Look first at the arginine at the very end of our target, a TonB C-terminal domain-containing protein from an unclassified Sphingopyxis. In the starting model it forms salt bridges with aspartates on our binder, a nanobody, while the nanobody's CDR3 loop pairs backbone to backbone with a target strand. Every structure and every change in binding here is computed, and none is measured.

Here is the target: MKSGAILMAGMLALMATPGAAQSLAQAPVPKGIPNTWIDIMGAPQEMQDRLIGQRRDIRFTLAVGATGRPTGCTHNGSDALGRDVGALTCEQAMRRARFTPAADAAGNPVAGQWSGRAVWCYGDSCLHR

And here is the starting nanobody: QVQLQESGGGLVQAGGSLRLSCAASGSTSSINAVDWDRQAPGKQRELVATITKGGSIKYADSVKGRFTISRDNAKNTVYLQMNSLKPEDTAVYYCNAIEIVSKFFAWYYWGQGTQVTVSS

A model of the two together, with the target as the first chain:
């Protein structure tokens, strides 16, 4: 019977911080300027026409792998237009976003999340809610 | 990029006043509008007030006559003066900045929020 078990994480609530800290010491940090990830000129003409007089605030969340690359994206677009511009936001962010990955307390790269908020709009609707 | 820091929150009795500040740093000349939003526990985030670079101002109906948004361009700071506070004003208050990036696209920056608690 081996006593290295005294170090078992499951035995004591006291953790002298066996370096296996699960809390993030560092969230993912974008490389470059995130608002450059979204290319409105690539949006279909039909979508651009639908934005006239409209505003959709798209909150989106990237799952960011330990390599600093996005591995998933979700968004809050809920009506037809919102889902379409939300999907476009995620598509472009998944392609272009790069990060310094999250780090645990020991400084090791780990998976994390990052959130942004993109506003699809036209003219005065970009300033008025 | 733009960083926003809210301050001025706290605990106050009903009928009292607070002034919130939103200090902006970084590429602040690109900001086209600043909003204050709030979110109470269990409720959706709602717009409270907005001020544009050109000086246009809007308020939510629930705060008109009690809250005043203003801007000090020299300090890159937007203020929310909150008077006649009610328990229903209890929320986390968020400052947001809006940058118009292109014809169909704008970007939002936000702060971490400041808690306002109004006791009966």
């Amino acid at each position: 019977m081996k006593s290295g078990a005294i170090l078992m994480a499951g035995m004591l609530a006291l953790m002298a911080t066996p370096g296996a800290a699960q809390s993030l010491a560092q969230a993912p940090v974008p490389k470059g300027i995130p608002n450059t990830w979204i290319d409105i000129m690539g949006a279909p003409q039909e979508m651009q026409d639908r934005l006239i007089g409209q505003r959709r605030d798209i909150r989106f969340t990237l799952a960011v792998g330990a390599t600093g690359r996005p591995t998933g994206c979700t968004h809050n677009g809920s009506d037809a237009l919102g889902r379409d511009v939300g999907a476009l936001t995620c598509e472009q962010a998944m392609r272009r976003a790069r990060f310094t990955p999250a780090a645990d307390a020991a400084g090791n790269p780990v998976a994390g999340q990052w959130s942004g908020r993109a506003v699809w709009c036209y003219g005065d609707s970009c300033l008025h809610r | 990029q733009v960083q926003l820091q809210e301050s001025g929150g706290g605990l106050v009795q009903a009928g009292g006043s607070l002034r919130l500040s939103c200090a902006a740093s970084g590429s602040t000349s690109s900001i086209n509008a600043v909003d204050w939003d709030r979110q109470a526990p269990g409720k959706q985030r709602e717009l409270v007030a907005t001020i544009t670079k050109g000086g246009s101002i809007k308020y939510a109906d629930s705060v008109k006559g009690r809250f005043t948004i203003s801007r000090d361009n020299a300090k890159n700071t937007v203020y929310l003066q909150m008077n006649s506070l009610k328990p229903e004003d209890t929320a986390v208050y968020y400052c947001n900045a809006i940058e118009i990036v292109s014809k169909f696209f704008a970007w939002y920056y936000w702060g971490q929020g400041t808690q306002v608690t109004v006791s009966s």

Numbering runs sequentially along each chain, with no antibody scheme. Mutations are always in the binder, and each set is made on the best design so far, which we call the working design.

We begin with N32F + K103D. Asn32, in CDR1, grazes the target's Leu127, and Lys103, in CDR3, lies against its Tyr122. This variant is predicted to lose affinity. It has no reliable placement on the target, so we cannot tell whether the added ring or the reversed charge is responsible.

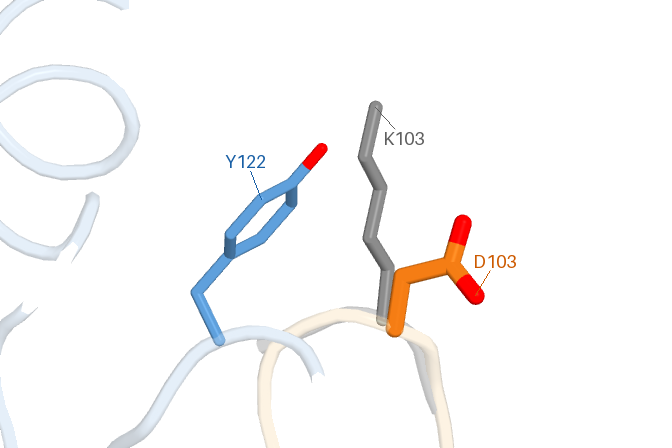
K103D beside target Tyr122, with the old side chain gray, the new one orange and target residues blue. The close-ups each come from a single predicted structure, whose polar contacts are dashed; the discussion ignores those that don't recur across predictions.

Next is N96Y + F104I, both in CDR3. Asn96 brushes the target's Arg117 and Arg129. Phe104 nestles among target Ile40, Gln48, Leu51 and Tyr122, its backbone hydrogen-bonded to Cys121. The modelled complex binds less tightly than the working design. Its geometry is uncertain, but isoleucine may fill that pocket less well than a ring.

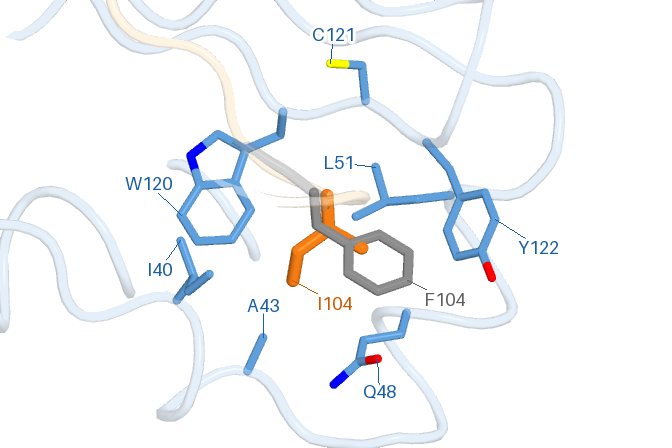
F104I among target Ile40, Gln48, Leu51 and Tyr122.

T52R + Y109R puts arginines at the margins, where Thr52 in CDR2 just reaches target Leu127 and Tyr109 in CDR3 just reaches target Asn35. The prediction on this target: probable impairment. No dependable contacts emerge, though added positive charge may suit an arginine-rich site poorly.

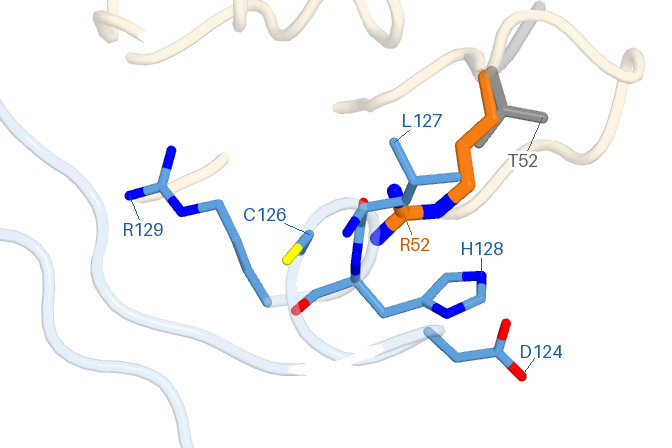
T52R, laid onto the earlier design's pose, near target Asp124, Leu127 and Arg129.

Now take V101Q + A106M, in CDR3. Val101 rests on target Asn35, while Ala106 touches target Val119 and bonds to its backbone. Here is the computed call: binding is down. The model settles on no clear arrangement; perhaps methionine is too long to sit where the strands pair.

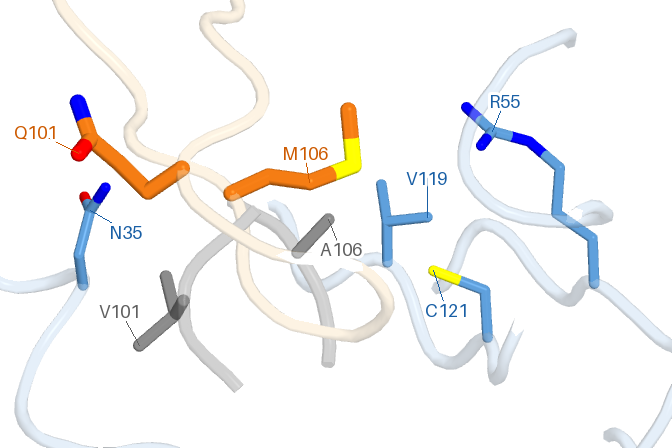
A106M and V101Q with target Asn35, Arg55, Val119 and Cys121.

I100K + F105W changes hydrophobic residues in CDR3. Ile100 leans on the target's Cys126 and Leu127, and Phe105 on its Ile38, Ala118 and Trp120. The variant is expected to lose affinity. With no trustworthy structure, we can only suspect a charge on a nonpolar patch, an oversized ring, or both.

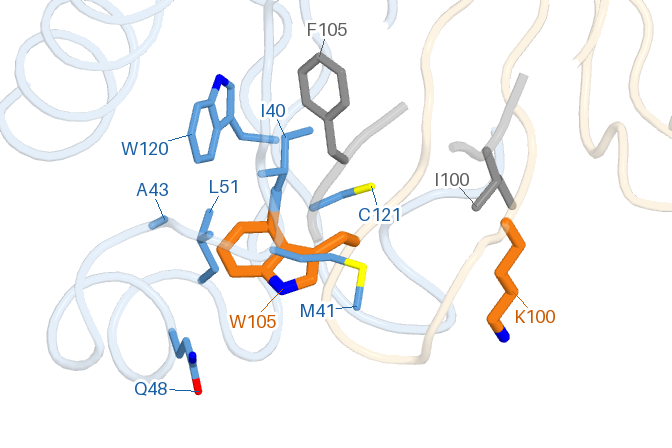
F105W and I100K with target Ile40, Leu51 and Trp120.

F105R + Y108F pairs that same phenylalanine with CDR3's Tyr108, which hydrogen-bonds to target Arg55 and Arg129, lies over Arg117 and Val119, and pairs with the Arg117 backbone. This complex is predicted to bind less tightly than the working design. Its contacts are unresolved, but placing arginine on a hydrophobic surface could be costly, as could losing the tyrosine hydroxyl.

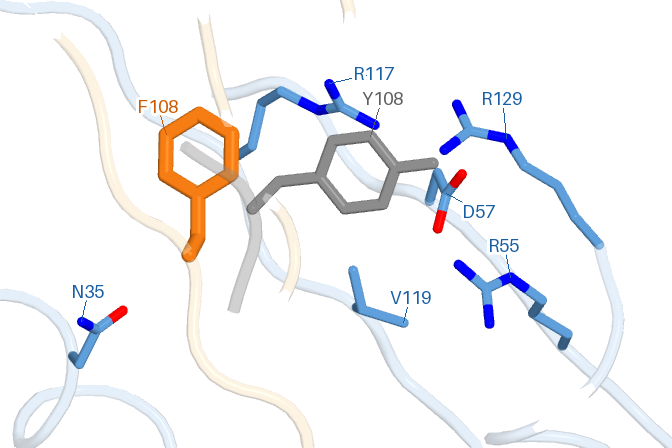
Y108F near target Arg55, Arg117, Val119 and Arg129.

I100K + F105L + Y108E revisits the binder residues that cover target Leu127, Trp120 and Arg117, respectively. The computed verdict: probable impairment. Glutamate near arginines sounds attractive, but there is no reliable pose to inspect, and its effect cannot be separated from the changes to hydrophobic packing.

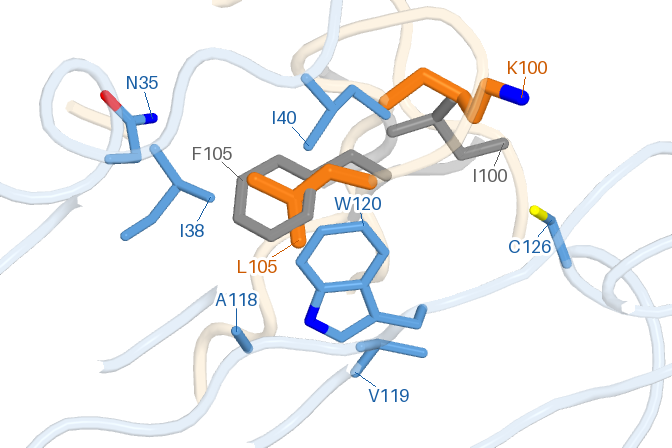
F105L and I100K with target Ile38, Ala118, Trp120 and Cys126.

Consider Y108L + Y109F. The first tyrosine sits among the target's arginines, and the second skims its Asn35. The call here is that predicted binding is down. The docking is uncertain, though leucine could offer those arginines neither a side-chain hydrogen bond nor an opposite charge.

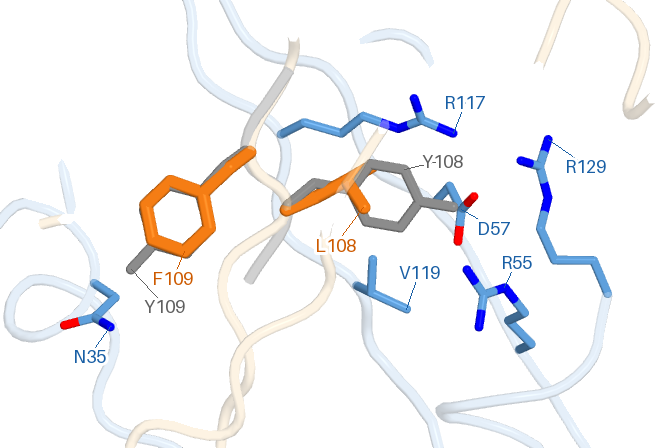
Y108L and Y109F, laid onto the earlier design's pose, with target Asn35, Arg55 and Arg117.

In E99D + F104E + F105L, we shorten the CDR3 glutamate that hydrogen-bonds to target Asn35 and replace the rings lying against target Leu51 and Trp120. The variant loses affinity in the prediction. No firm structure results; a carboxylate in the largely nonpolar pocket around binder position 104 is one plausible cause.

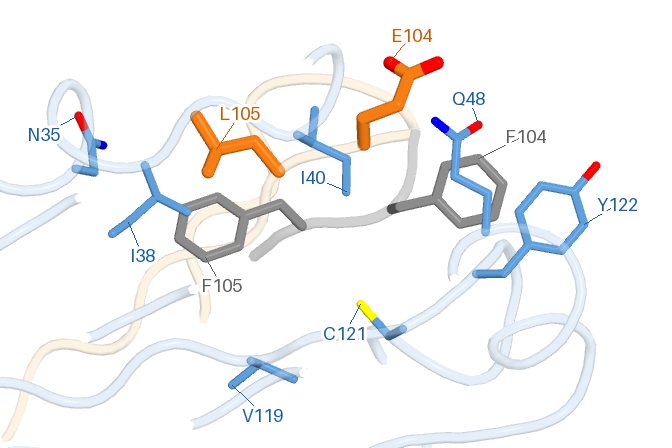
F104E and F105L, laid onto the earlier design's pose, with target Ile38, Ile40, Gln48 and Tyr122.

I98V + Y109L trims CDR3 residues that make only glancing contact, Ile98 with target Cys126 and Tyr109 with target Asn35. The complex is expected to bind less tightly than the working design. It has no dependable pose, and such light original contacts do not explain the loss.

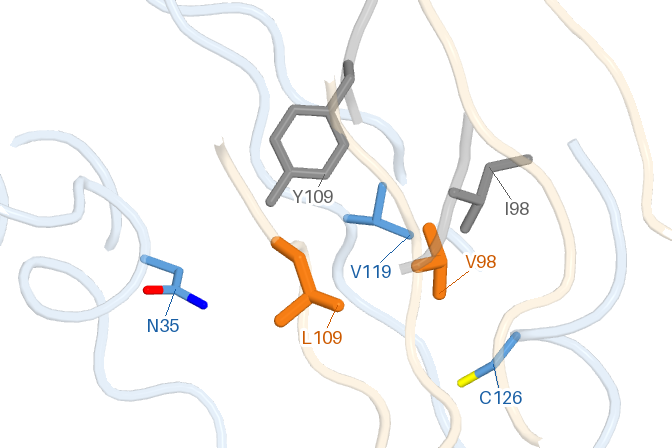
I98V and Y109L with target Asn35, Val119 and Cys126.

What about I98L + Y108D? This reshapes the side chain beside target Cys126 and puts an acid in place of the tyrosine bonded to target Arg55 and Arg129. The prediction: probable improvement, and a large one.

Leu98 now rests on target Val119. Asp108 gives up the tyrosine's side-chain hydrogen bonds but keeps its packing and backbone bond with target Arg117, which the binder's Trp107 now touches too. Leucine may fit better, and a negative charge may suit these positive surroundings, although no new salt bridge appears. We cannot divide the credit, and both mutations enter the working design.

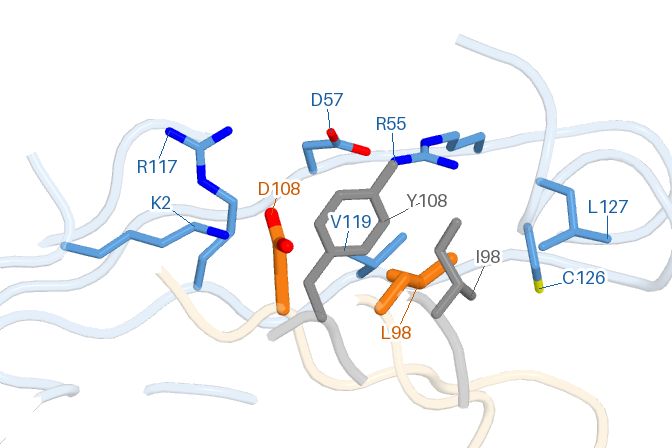
Y108D and I98L with target Arg55, Arg117, Val119 and Cys126.

From there we make N96K + K103R + F104V. Asn96 is just within reach of target Arg129, Lys103 lies on target Tyr122, and Phe104 fills the neighbouring pocket. Here is the call: predicted binding is sharply down. The new contacts cannot be read, but valine may leave the pocket underfilled, and Lys96 may repel the target's arginines.

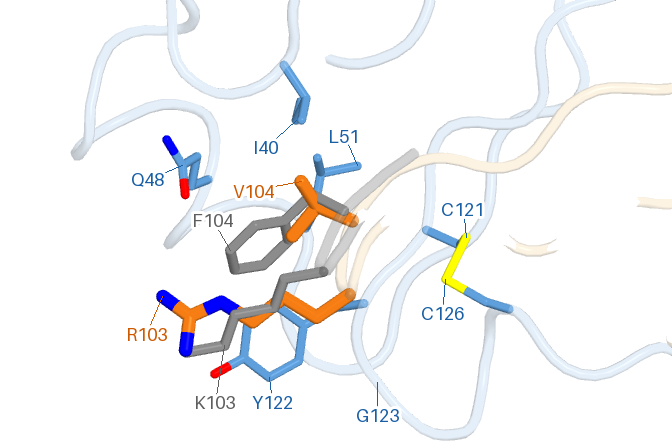
F104V and K103R with target Ile40, Gln48, Leu51 and Tyr122.

D35N + F104Y + Y109E alters CDR1's Asp35, which forms a salt bridge with target Arg129, along with the pocket phenylalanine and the tyrosine near target Asn35. This variant is predicted to lose a great deal of affinity. It finds no convincing placement. Neutralizing the aspartate or pushing a hydroxyl into the pocket could each contribute.

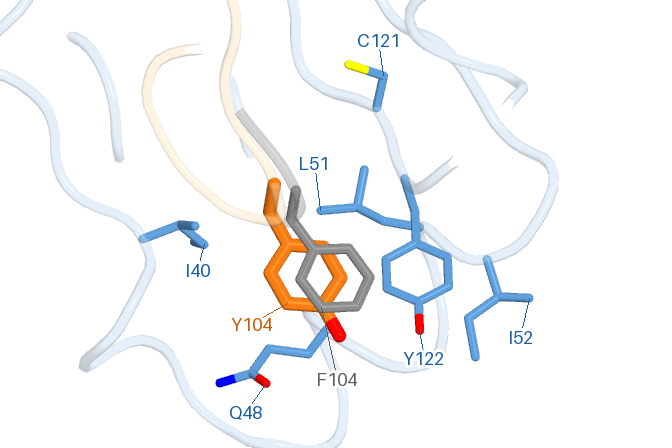
F104Y among target Ile40, Gln48, Leu51, Ile52 and Tyr122.

With K103Q + A106G, we change the lysine on target Tyr122 and the alanine on target Val119. The modelled complex binds far less tightly than the working design.

This time we can read the contacts. Gln103 stays against Tyr122 and adds a hydrogen bond to it, and binder Phe105 reaches target Ile40. Gly106 keeps its backbone bond but no longer packs against Val119, and binder Trp107 leaves target Arg117. In this background, the lost packing may outweigh the gains.

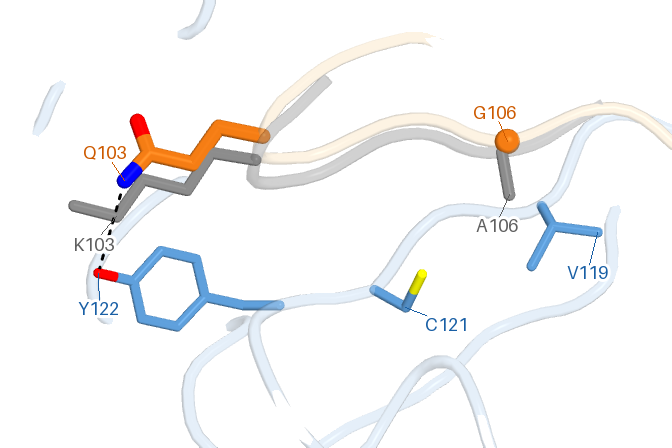
K103Q and A106G with target Val119, Cys121 and Tyr122.

F105I + A106G removes the ring lying on target Ile38, Ala118 and Trp120, together with the methyl touching target Val119. The computed verdict: probable impairment, by a wide margin. No reliable arrangement emerges. Shrinking adjacent side chains may leave this version of the loop poorly supported.

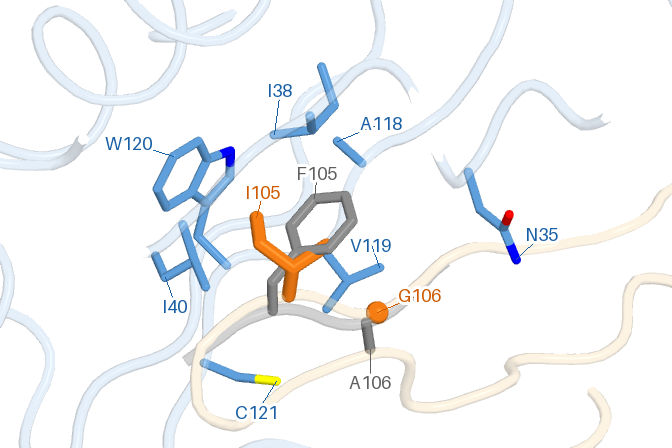
F105I and A106G with target Ile38, Ala118, Val119 and Trp120.

F105I + D108Y makes the same change beside target Trp120 and restores tyrosine where Asp108 lies against target Arg117. Here is the call: predicted binding is up.

Ile105 meets target Ile38, Asp39 and Trp120. Tyr108 hydrogen-bonds to target Arg55 and spreads over Asp57, Arg117 and Val119. Elsewhere, binder Asn96 bonds to target Arg117, binder Trp110 reaches target Gly116, and binder Leu98 shifts from target Val119 to Leu127, while binder Trp107 loses touch with target Trp114 and Arg117. The gain may come from this broader repacking, and it suggests that the earlier advance did not depend on aspartate alone. Both mutations are carried forward, alongside Leu98.

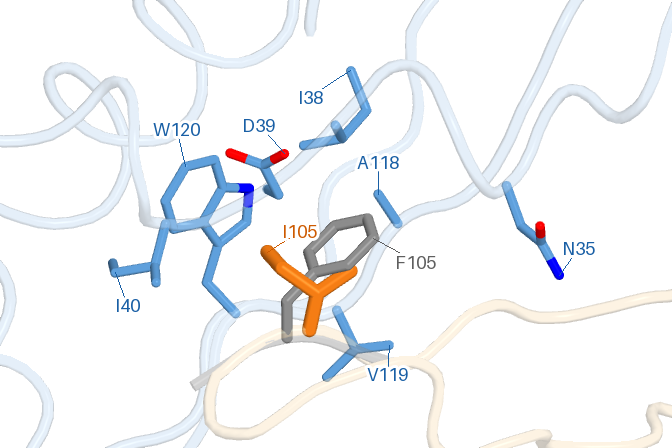
F105I with target Ile38, Asp39, Ala118 and Trp120.

Now try D35I + Y108G, replacing the aspartate paired with target Arg129 and the tyrosine bonded to target Arg55. The variant is expected to lose much of its affinity. There is no trustworthy pose, but isoleucine cannot form a salt bridge and glycine has no side chain to pack, so either could be responsible.

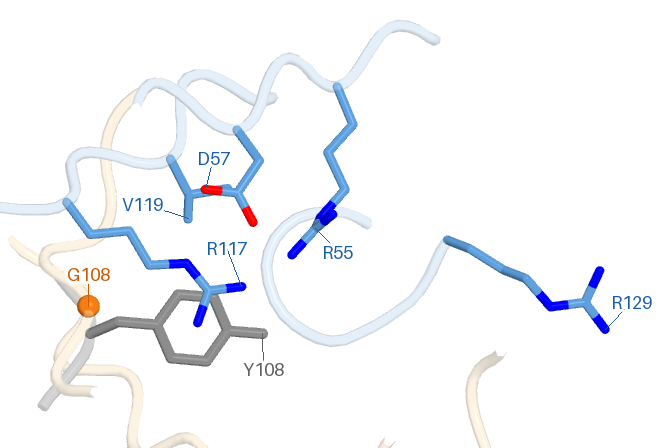
Y108G with target Arg55, Asp57, Arg117, Val119 and Arg129.

Take T28V + K103E + A106G. Thr28, in CDR1, has no lasting contact with the target. Lys103 lies on target Tyr122, and Ala106 now holds target Val119 only through its backbone. This complex is predicted to bind more tightly than the working design.

Glu103 keeps the packing on Tyr122, hydrogen-bonds to it, and adds a backbone bond to target Gly123. Gly106 retains its backbone bond, Val28 makes no steady contact, and binder Trp107 loses a contact with target Ile38. The new bonds may explain the gain, and glycine may be affordable here because alanine's methyl was no longer packing on Val119. No design isolates these effects, and we keep all three mutations.

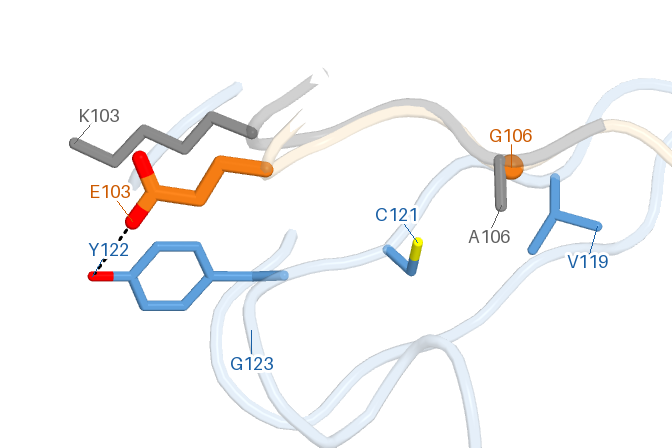
K103E and A106G with target Val119, Cys121, Tyr122 and Gly123.

That makes T28V + I98L + K103E + F105I + A106G our best design overall. It is predicted to bind far better than the starting nanobody, and its interface is modelled with confidence.

Here is its sequence: QVQLQESGGGLVQAGGSLRLSCAASGSVSSINAVDWDRQAPGKQRELVATITKGGSIKYADSVKGRFTISRDNAKNTVYLQMNSLKPEDTAVYYCNALEIVSEFIGWYYWGQGTQVTVSS

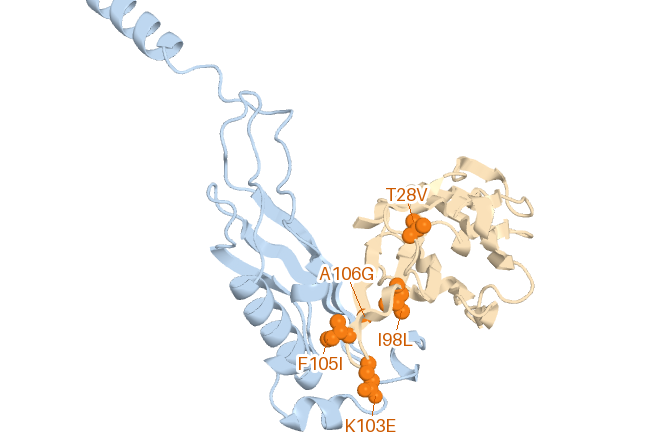
The whole final complex, with the target pale blue, the binder pale orange and the side chains that differ from the start as orange spheres.

So what does this target want? Our mutations always come in groups, so preferences at single positions are inferences. The predictions favor a CDR3 that pairs with the target's backbone at Arg117, Val119, Cys121 and Gly123. Along that stretch, they favor phenylalanine at binder position 104, in the pocket lined by target Ile40, Gln48, Leu51 and Tyr122. The binder's Trp107 and Trp110 supply further aromatic packing, though neither is ever varied.

Around that core, the favored binder has aliphatic Leu98 and Ile100 against target Leu127, Ile105 against target Trp120, and Glu99 and Val101 at target Asn35. It offers Asp35 to target Arg129 and Glu103 to target Tyr122. At binder position 108, facing the target's arginines, both tyrosine and aspartate appear in improved designs, with tyrosine making the broader contact.

The predictions disfavor every design that replaces the binder's Phe104, Asp35 or Tyr109, and every one that puts lysine or arginine at a previously neutral position. They accept Ile105 and Gly106 only in some settings: both appear in losing designs with Asp108 and in improved ones with Tyr108. What they favor, then, is keeping the paired backbone, the filled pocket and the salt bridge, and judging each smaller side chain together with its neighbours.